# Minibinder mutants against bacterial sulfopyruvate decarboxylase

Target, sulfopyruvate decarboxylase: MGTYENSRRILEALKEAGISLMASVPDINLKELIELIGQDKEIVHVPVGREEEGIGVCTGAYLAGKRPAILMQNAGLMNSCNALTTTALQFGIPVLLLVYYAGDMGDDAFHMLGLLTEPVLSGLGIKYAVMRDPARVKRDISAAVTSAQASKRPVALVLTRAVL

Starting binder: MTKREKKMKQALELIGDLVRAALAYLDFAGRHLKEKDDGKSMEEKVEEYLKIVKKVAKNLPKHIKAHMKRVYKEIEEEEN

Structure prediction before any mutation:
């Protein structure tokens, strides 16, 4: 499966779920998806320098009536813990977190990032799913957005290579 | 500083974080509207921006009020 086709599937599912604004930080593993988001005429793309800035922009965008998501690598999740705690979690803002899984099984170069991603999400009390099946992308994204909106909390989807 | 005063200080700091988040988006939104090549006049873009500001102004107090309700409940529970 080509990476552009997988990324297009993700973008289409995000739009179907009503995501109207997406923050991102440059990342080689997410390059195709970021390019597609930047080219899209419906989603407002917010490139930021650091992931915690993206959490702030997404929180504010929700107050402006947007349905926000942020695209980051799991190292960026580690950098965002404080911003998530003091804004989205504290005030009930349903930001969708799309987190690339560096250090997933078989990727030893980043094994500590892989080891700590799910424990950090659990420690923050953020519901998450690990996406390993391209055929379930639409259902998984729809379910995550619904869950975030209903609970008024961030929800995470951990993106593996299988869906990118 | 009393427990109540400490809680109020912490609550104000968290409200500040939410206000900064709102301003971060409004700053982005203003630049985005200015730069977008969509055929709208600058006057139309200002009107659109004012609608965004109004929506934030409507929603921000609601989230702050919900936060303060939780803070006051916690203070009452600790004083009892």
């Amino acid at each position: 499966m080509g990476t552009y086709e997988n990324s297009r599937r993700i973008l289409e599912a995000l739009k179907e779920a009503g995501i109207s604004l997406m923050a991102s930080v440059p990342d080689i593993n997410l390059k195709e998806l970021i390019e597609l988001i930047g080219q899209d005429k419906e989603i407002v793309h917010v490139p930021v320098g650091r992931e915690e800035e993206g959490i702030g922009v997404c929180t504010g965008a929700y107050l402006a009536g947007k349905r926000p998501a942020i695209l980051m690598q799991n190292a960026g999740l580690m950098n965002s813990c404080n911003a998530l705690t003091t804004t989205a979690l504290q005030f009930g803002i349903p930001v969708l977190l799309l987190v690339y899984y560096a250090g997933d099984m078989g990727d030893d170069a980043f094994h500590m990032l892989g080891l700590l991603t799910e424990p950090v999400l659990s420690g923050l009390g953020i519901k998450y799913a690990v996406m390993r099946d391209p055929a379930r992308v639409k259902r998984d994204i729809s379910a995550a957005v619904t869950s975030a909106q209903a609970s008024k909390r961030p929800v995470a989807l951990v993106l593996t290579r299988a869906v990118l | 500083m009393t427990k109540r005063e400490k809680k109020m200080k912490q609550a104000l700091e968290l409200i500040g974080d939410l206000v900064r988040a709102a301003l971060a988006y409004l700053d982005f939104a203003g630049r985005h509207l200015k730069e977008k090549d969509d055929g709208k006049s600058m006057e139309e873009k200002v009107e659109e921006y004012l609608k965004i500001v109004k929506k934030v102004a409507k929603n921000l107090p609601k989230h702050i009020k919900a936060h303060m309700k939780r803070v006051y409940k916690e203070i009452e529970e600790e004083e009892n």

Every structure and binding call below is a prediction from a modeled interface, not a measurement.

## H63K

Put simply, H63K was predicted to make this binder stick to the target more tightly. On binder helix 2, His63 had rested against target Leu63 and Ile93. Lys63 kept the Ile93 contact, touched target Phe91, and hydrogen-bonded to the backbone of Phe91 and Gly92. Binder Leu60 also came to lie against target Leu63, so removing the rigid ring may have helped the helix settle. This mutant became the template, the design that subsequent mutants were built on and compared with.

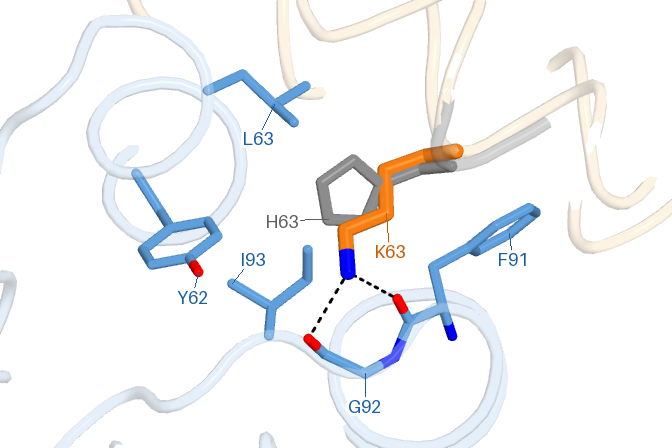
H63K near target Leu63, Phe91, Gly92 and Ile93, with the old side chain gray, the new one orange and target residues blue. Dashes in these pictures mark polar contacts in a single prediction; the text counts only contacts that most of the models share.

## Y25L/N59F/K63Q

Modeling suggested that, upon Y25L/N59F/K63Q, the binder lost much of its affinity for the target, and no reliable binding mode emerged. Tyr25 on binder helix 1 had covered target Leu21, Gly60, Ala61 and Ala64, a nonpolar patch suited to a broad ring. Binder Asn59 and Lys63 had both hydrogen-bonded to target backbone. Leucine probably covered less of the patch, but the three effects could not be separated.

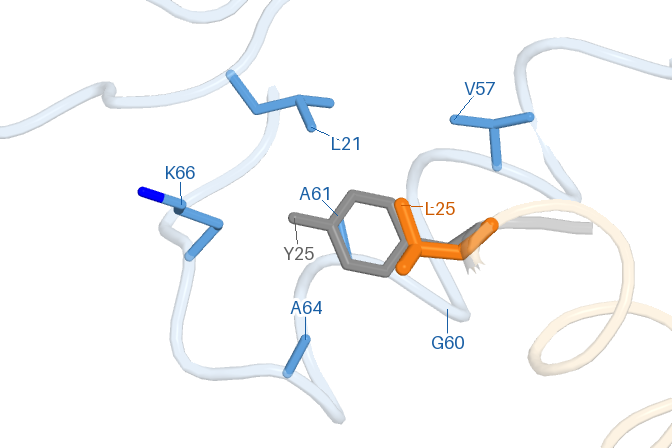
Y25L with target Leu21, Gly60, Ala61 and Ala64.

## F28S

For F28S, the predicted binding was weaker than the template's. Phe28 on binder helix 1 had lain across the target's strand residues Val44 and Val46, whereas Ser28 reached only Val46. Binder Tyr25 picked up target Val57, apparently without making up the difference. A small polar side chain was probably poor cover for the two valines.

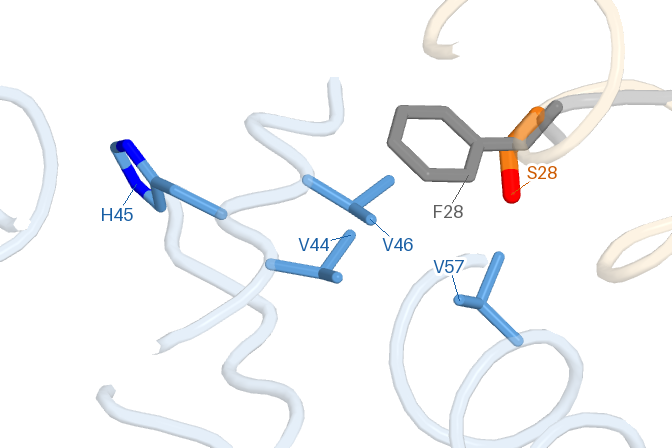
F28S beside target Val44, His45 and Val46.

## L18R/A22N/A24E

Put simply, L18R/A22N/A24E was expected to make this binder stick far less tightly, with no dependable placement on the target. All three positions were on binder helix 1. Leu18 had sat against target Leu63 and Phe91, while Ala22 grazed target Gly60 and Leu63, and Ala24 grazed target Val57. Bringing polar and charged groups to this nonpolar surface likely cost them their water without offering partners in return.

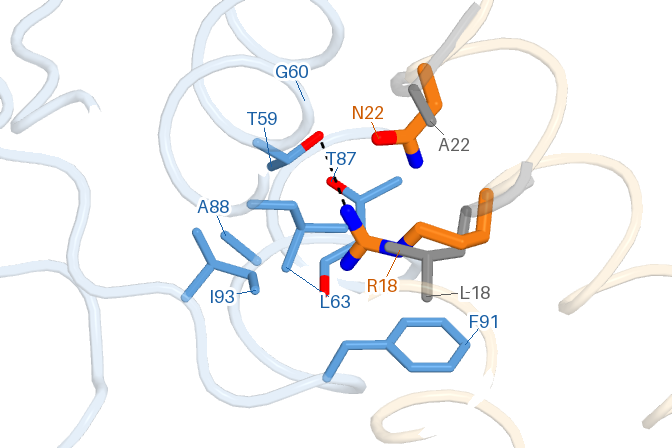
L18R and A22N near target Thr59, Gly60, Leu63 and Phe91.

## L18R/N59M

Modeling suggested that, upon L18R/N59M, the binder's affinity fell sharply, and its position on the target was again uncertain. Arginine replaced the leucine that had bridged target Leu63 and Phe91, and methionine could not reproduce binder Asn59's hydrogen bond to the target Leu63 backbone. Two large losses sharing L18R cast suspicion on a charge there, although it was never tested alone.

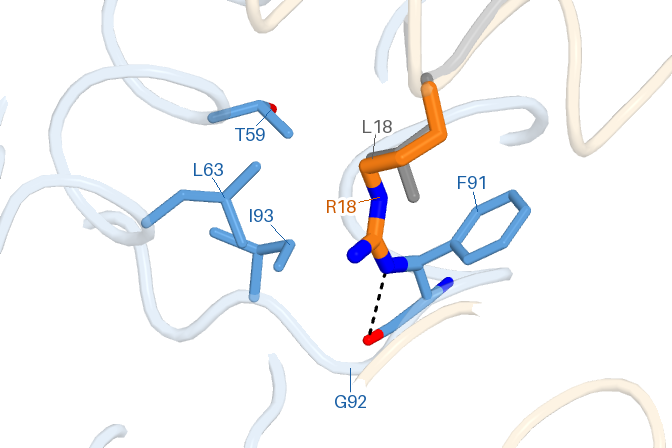
L18R with target Thr59, Leu63, Phe91 and Ile93.

## L14N/A24M/H32Y

For L14N/A24M/H32Y, the predicted binding improved on the template's. Along binder helix 1, Ala24 had only brushed target Val57, but the longer Met24 spread over target Glu53, Gly56 and Val57. Asn14 kept leucine's contacts with target Gln90 and Phe91 while giving up Thr86, and Tyr32 met target Val44 as histidine had. Methionine's added coverage was a plausible source of the gain, though no mutant isolated it. All three mutations entered the template.

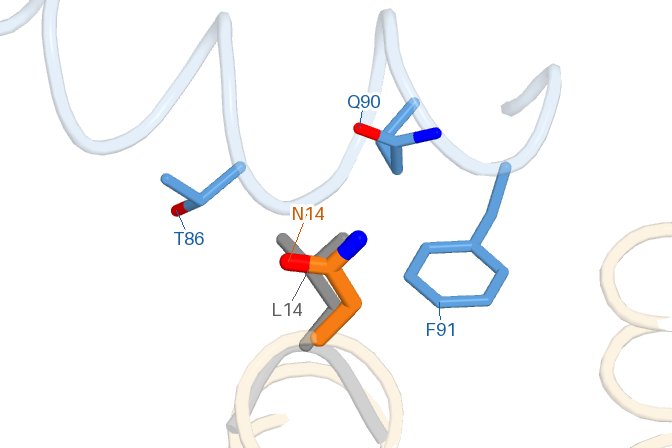
L14N beside target Thr86, Gln90 and Phe91.

## Y25K/F28I/N59I

Put simply, Y25K/F28I/N59I was predicted to make this binder stick much less tightly, and no credible complex was obtained. The binder lost both the ring over target Leu21, Gly60, Ala61 and Ala64 and the ring over target Val44 and Val46. Lysine was probably ill suited to that first, nonpolar patch, and Ile59 had no polar group for the target Leu63 backbone. Any of the three could have contributed.

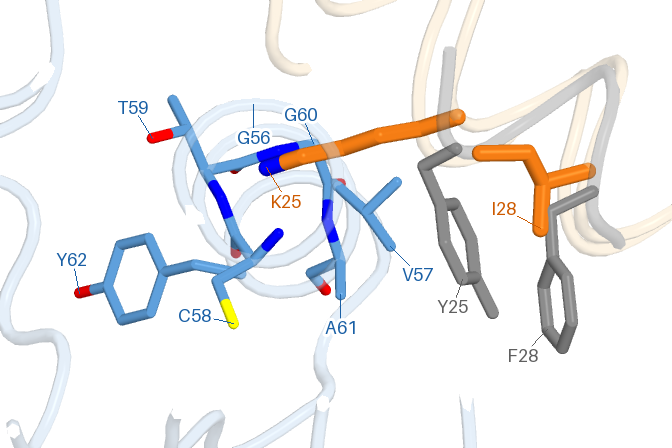
Y25K and F28I, laid onto the earlier design's pose, near target Gly56, Val57, Gly60 and Ala61.

## K7R/H67N

Modeling suggested that, upon K7R/H67N, the binder gained affinity for the target. In the template, His67 on binder helix 2 had leaned on target Gln90 and Phe91. Asn67 stayed against Phe91 and hydrogen-bonded to Gln90. Binder Asn14 also gained a hydrogen bond to Gln90, and binder Asp17 gained one to target Thr86. The compact amide may have let this polar cluster fit together better. Binder position 7 had no lasting target contact as lysine or arginine, but its share was not tested. Both mutations were carried forward.

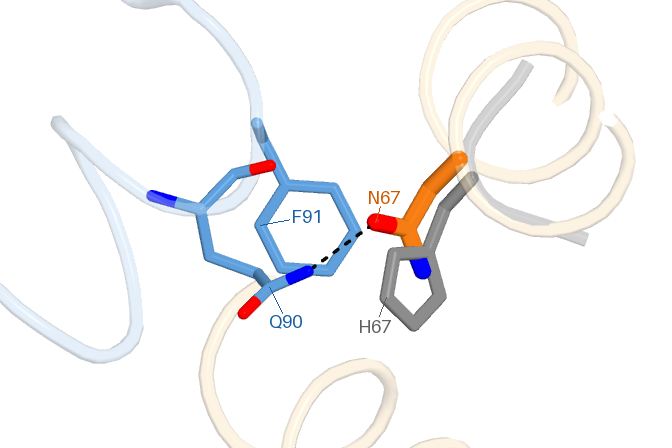
H67N with target Gln90 and Phe91.

## K55Q

For K55Q, the predicted binding was about level with the template's. Lysine and glutamine on binder helix 2 both rested on target Ala64, suggesting that this contact did not need a charge. Binder Leu60 lost touch with target Leu63 at no evident cost. The template kept Lys55.

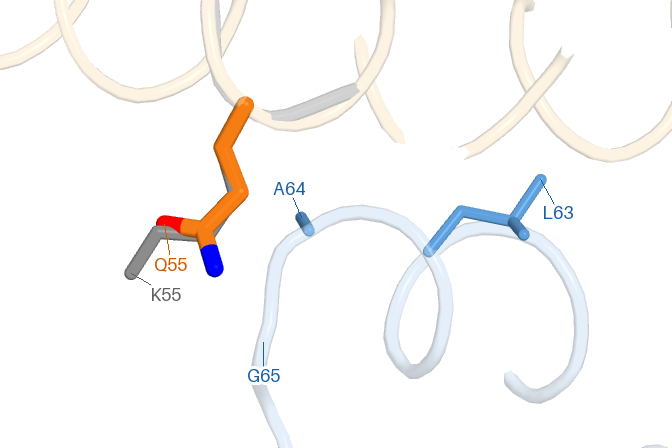
K55Q near target Leu63, Ala64 and Gly65.

## G30A/M42K/K55Q

Put simply, G30A/M42K/K55Q was expected to make this binder stick more tightly. Gln55 again took lysine's place on target Ala64, while binder positions 30 and 42 made no consistent target contact before or after. Since K55Q alone had been neutral, the gain presumably involved the other two, but the contacts did not explain it. Alanine favors helices more than glycine does, so Ala30 might have steadied helix 1. This mutant became the template.

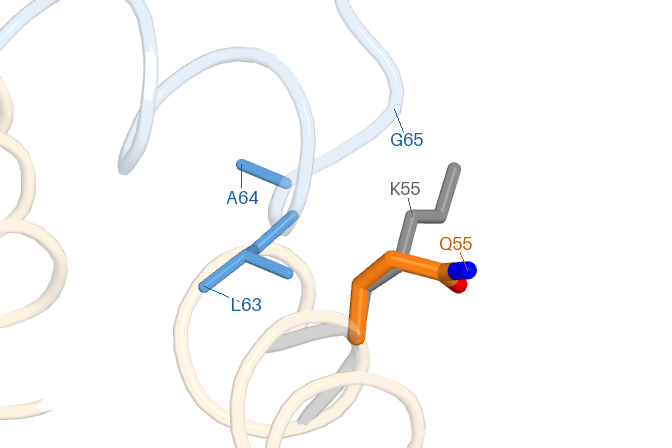
K55Q alongside target Leu63, Ala64 and Gly65.

## K63A

Modeling suggested that, upon K63A, the binder roughly retained its affinity. Ala63 gave up the hydrogen bonds to the target Phe91 and Gly92 backbone and the contact with Ile93, and only skimmed target Leu63 and Phe91. Those lysine interactions therefore seemed dispensable here, and the earlier H63K gain may have owed more to removing histidine. Lys63 stayed in the template.

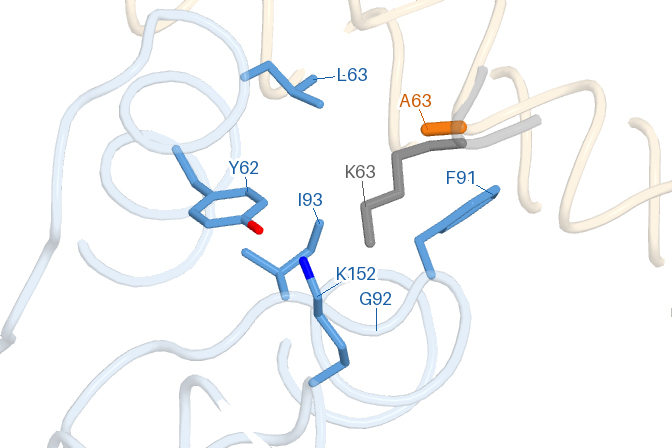
K63A near target Leu63, Phe91, Gly92 and Ile93.

## A21E

For A21E, the predicted binding weakened relative to the template. Ala21 on binder helix 1 had fitted against target Gly56 and Thr59. Glu21 kept both contacts and added a hydrogen bond to target Thr87, and binder Ile15 reached target Phe91, but binder Asp17 lost its bond to target Thr86. Fitting a larger, charged group where the helices came close probably cost more than the new contacts returned.

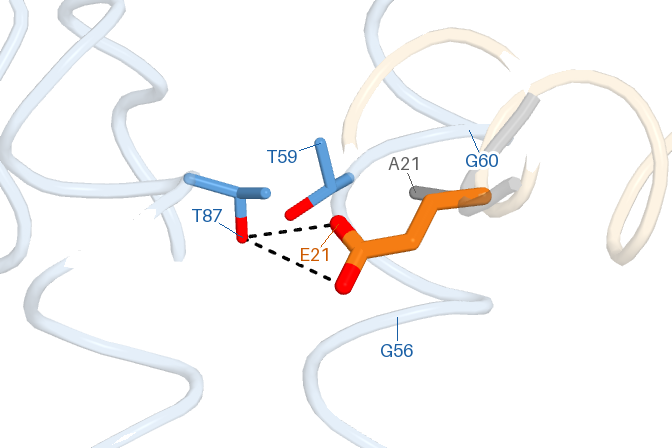
A21E with target Gly56, Thr59, Gly60 and Thr87.

## I64W

Put simply, I64W was predicted to make this binder stick less tightly. On binder helix 2, both isoleucine and tryptophan had only a glancing contact with target Phe91. The visible loss was at binder Asn14, which no longer hydrogen-bonded to target Gln90 or touched Gln90 and Phe91. The bulky ring may have shifted helix 1 indirectly.

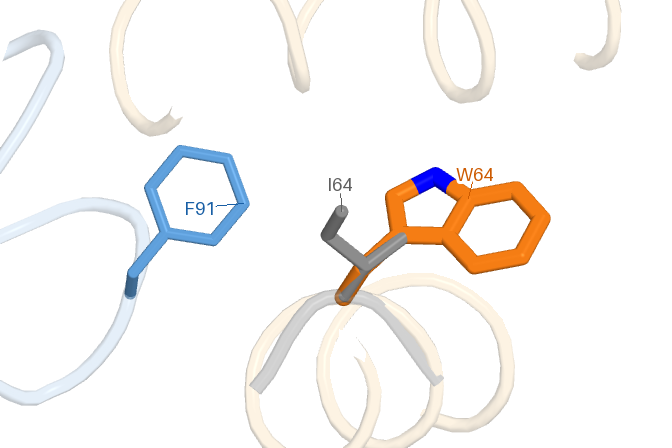
I64W beside target Phe91.

## A21V/Y32L/R70S

Modeling suggested that, upon A21V/Y32L/R70S, the binder lost a great deal of affinity. Binder Val21 still met target Gly56 and Thr59, but Leu32 hardly reached target Val44, and Ser70 on helix 2 lost arginine's hydrogen bond to the target Gln90 backbone. Binder Asp17 also parted from target Thr86, as it had with A21E, and binder Met24 from target Glu53. Crowding at position 21 and shorter side chains at both ends of the interface may all have mattered.

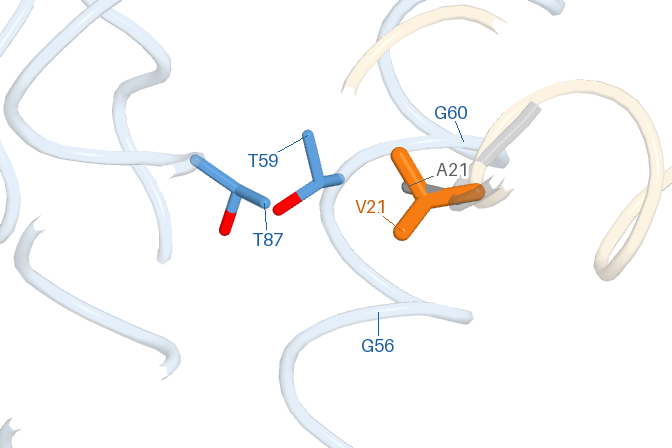
A21V with target Gly56, Thr59, Gly60 and Thr87.

## N59S

For N59S, the predicted binding was essentially unchanged from the template's. Binder Ser59, like asparagine, lay against target Leu63 and hydrogen-bonded to its backbone, so a small hydrogen-bond donor seemed sufficient. The template kept Asn59.

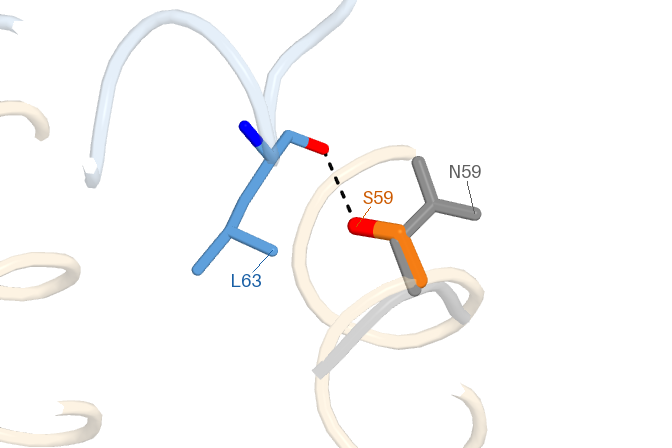
N59S beside target Leu63.

## Final design

The best design was the template reached with G30A/M42K/K55Q, carrying K7R/L14N/A24M/G30A/H32Y/M42K/K55Q/H63K/H67N in all. It was predicted to bind far better than the starting binder, through a confidently modeled interface.

Final binder: MTKREKRMKQALENIGDLVRAALMYLDFAARYLKEKDDGKSKEEKVEEYLKIVKQVAKNLPKKIKANMKRVYKEIEEEEN

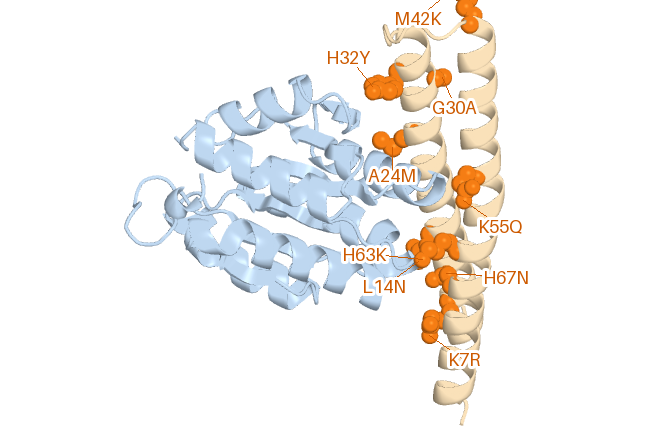
The final complex, with the target pale blue, the binder pale orange and side chains that differ from the start as orange spheres.

## What the target wanted from a binder

The predictions favored a largely nonpolar face on binder helix 1. Leu18 bridged target Leu63 and Phe91, a small Ala21 fitted against target Gly56 and Thr59, and Met24 reached over target Glu53, Gly56 and Val57. Aromatic rings continued the face, with Tyr25 on the patch around target Gly60 and Ala64, Phe28 on target Val44 and Val46, and Tyr32 on Val44. Of these positions, only 21 and 28 were tested singly.

Around target Gln90 and Thr86, the models favored hydrogen-bonding partners, supplied by binder Asn14, Asp17, Asn67 and Arg70. Binder position 59 accepted either asparagine or serine against the target Leu63 backbone, position 55 took lysine or glutamine, and position 63 took lysine or alanine.

The clearest things to avoid were glutamate at binder position 21, serine at 28 and tryptophan at 64, each predicted to weaken binding alone. Arginine at 18, loss of the Tyr25 ring and hydrophobic residues at 59 accompanied large predicted losses, but only in combination with other mutations.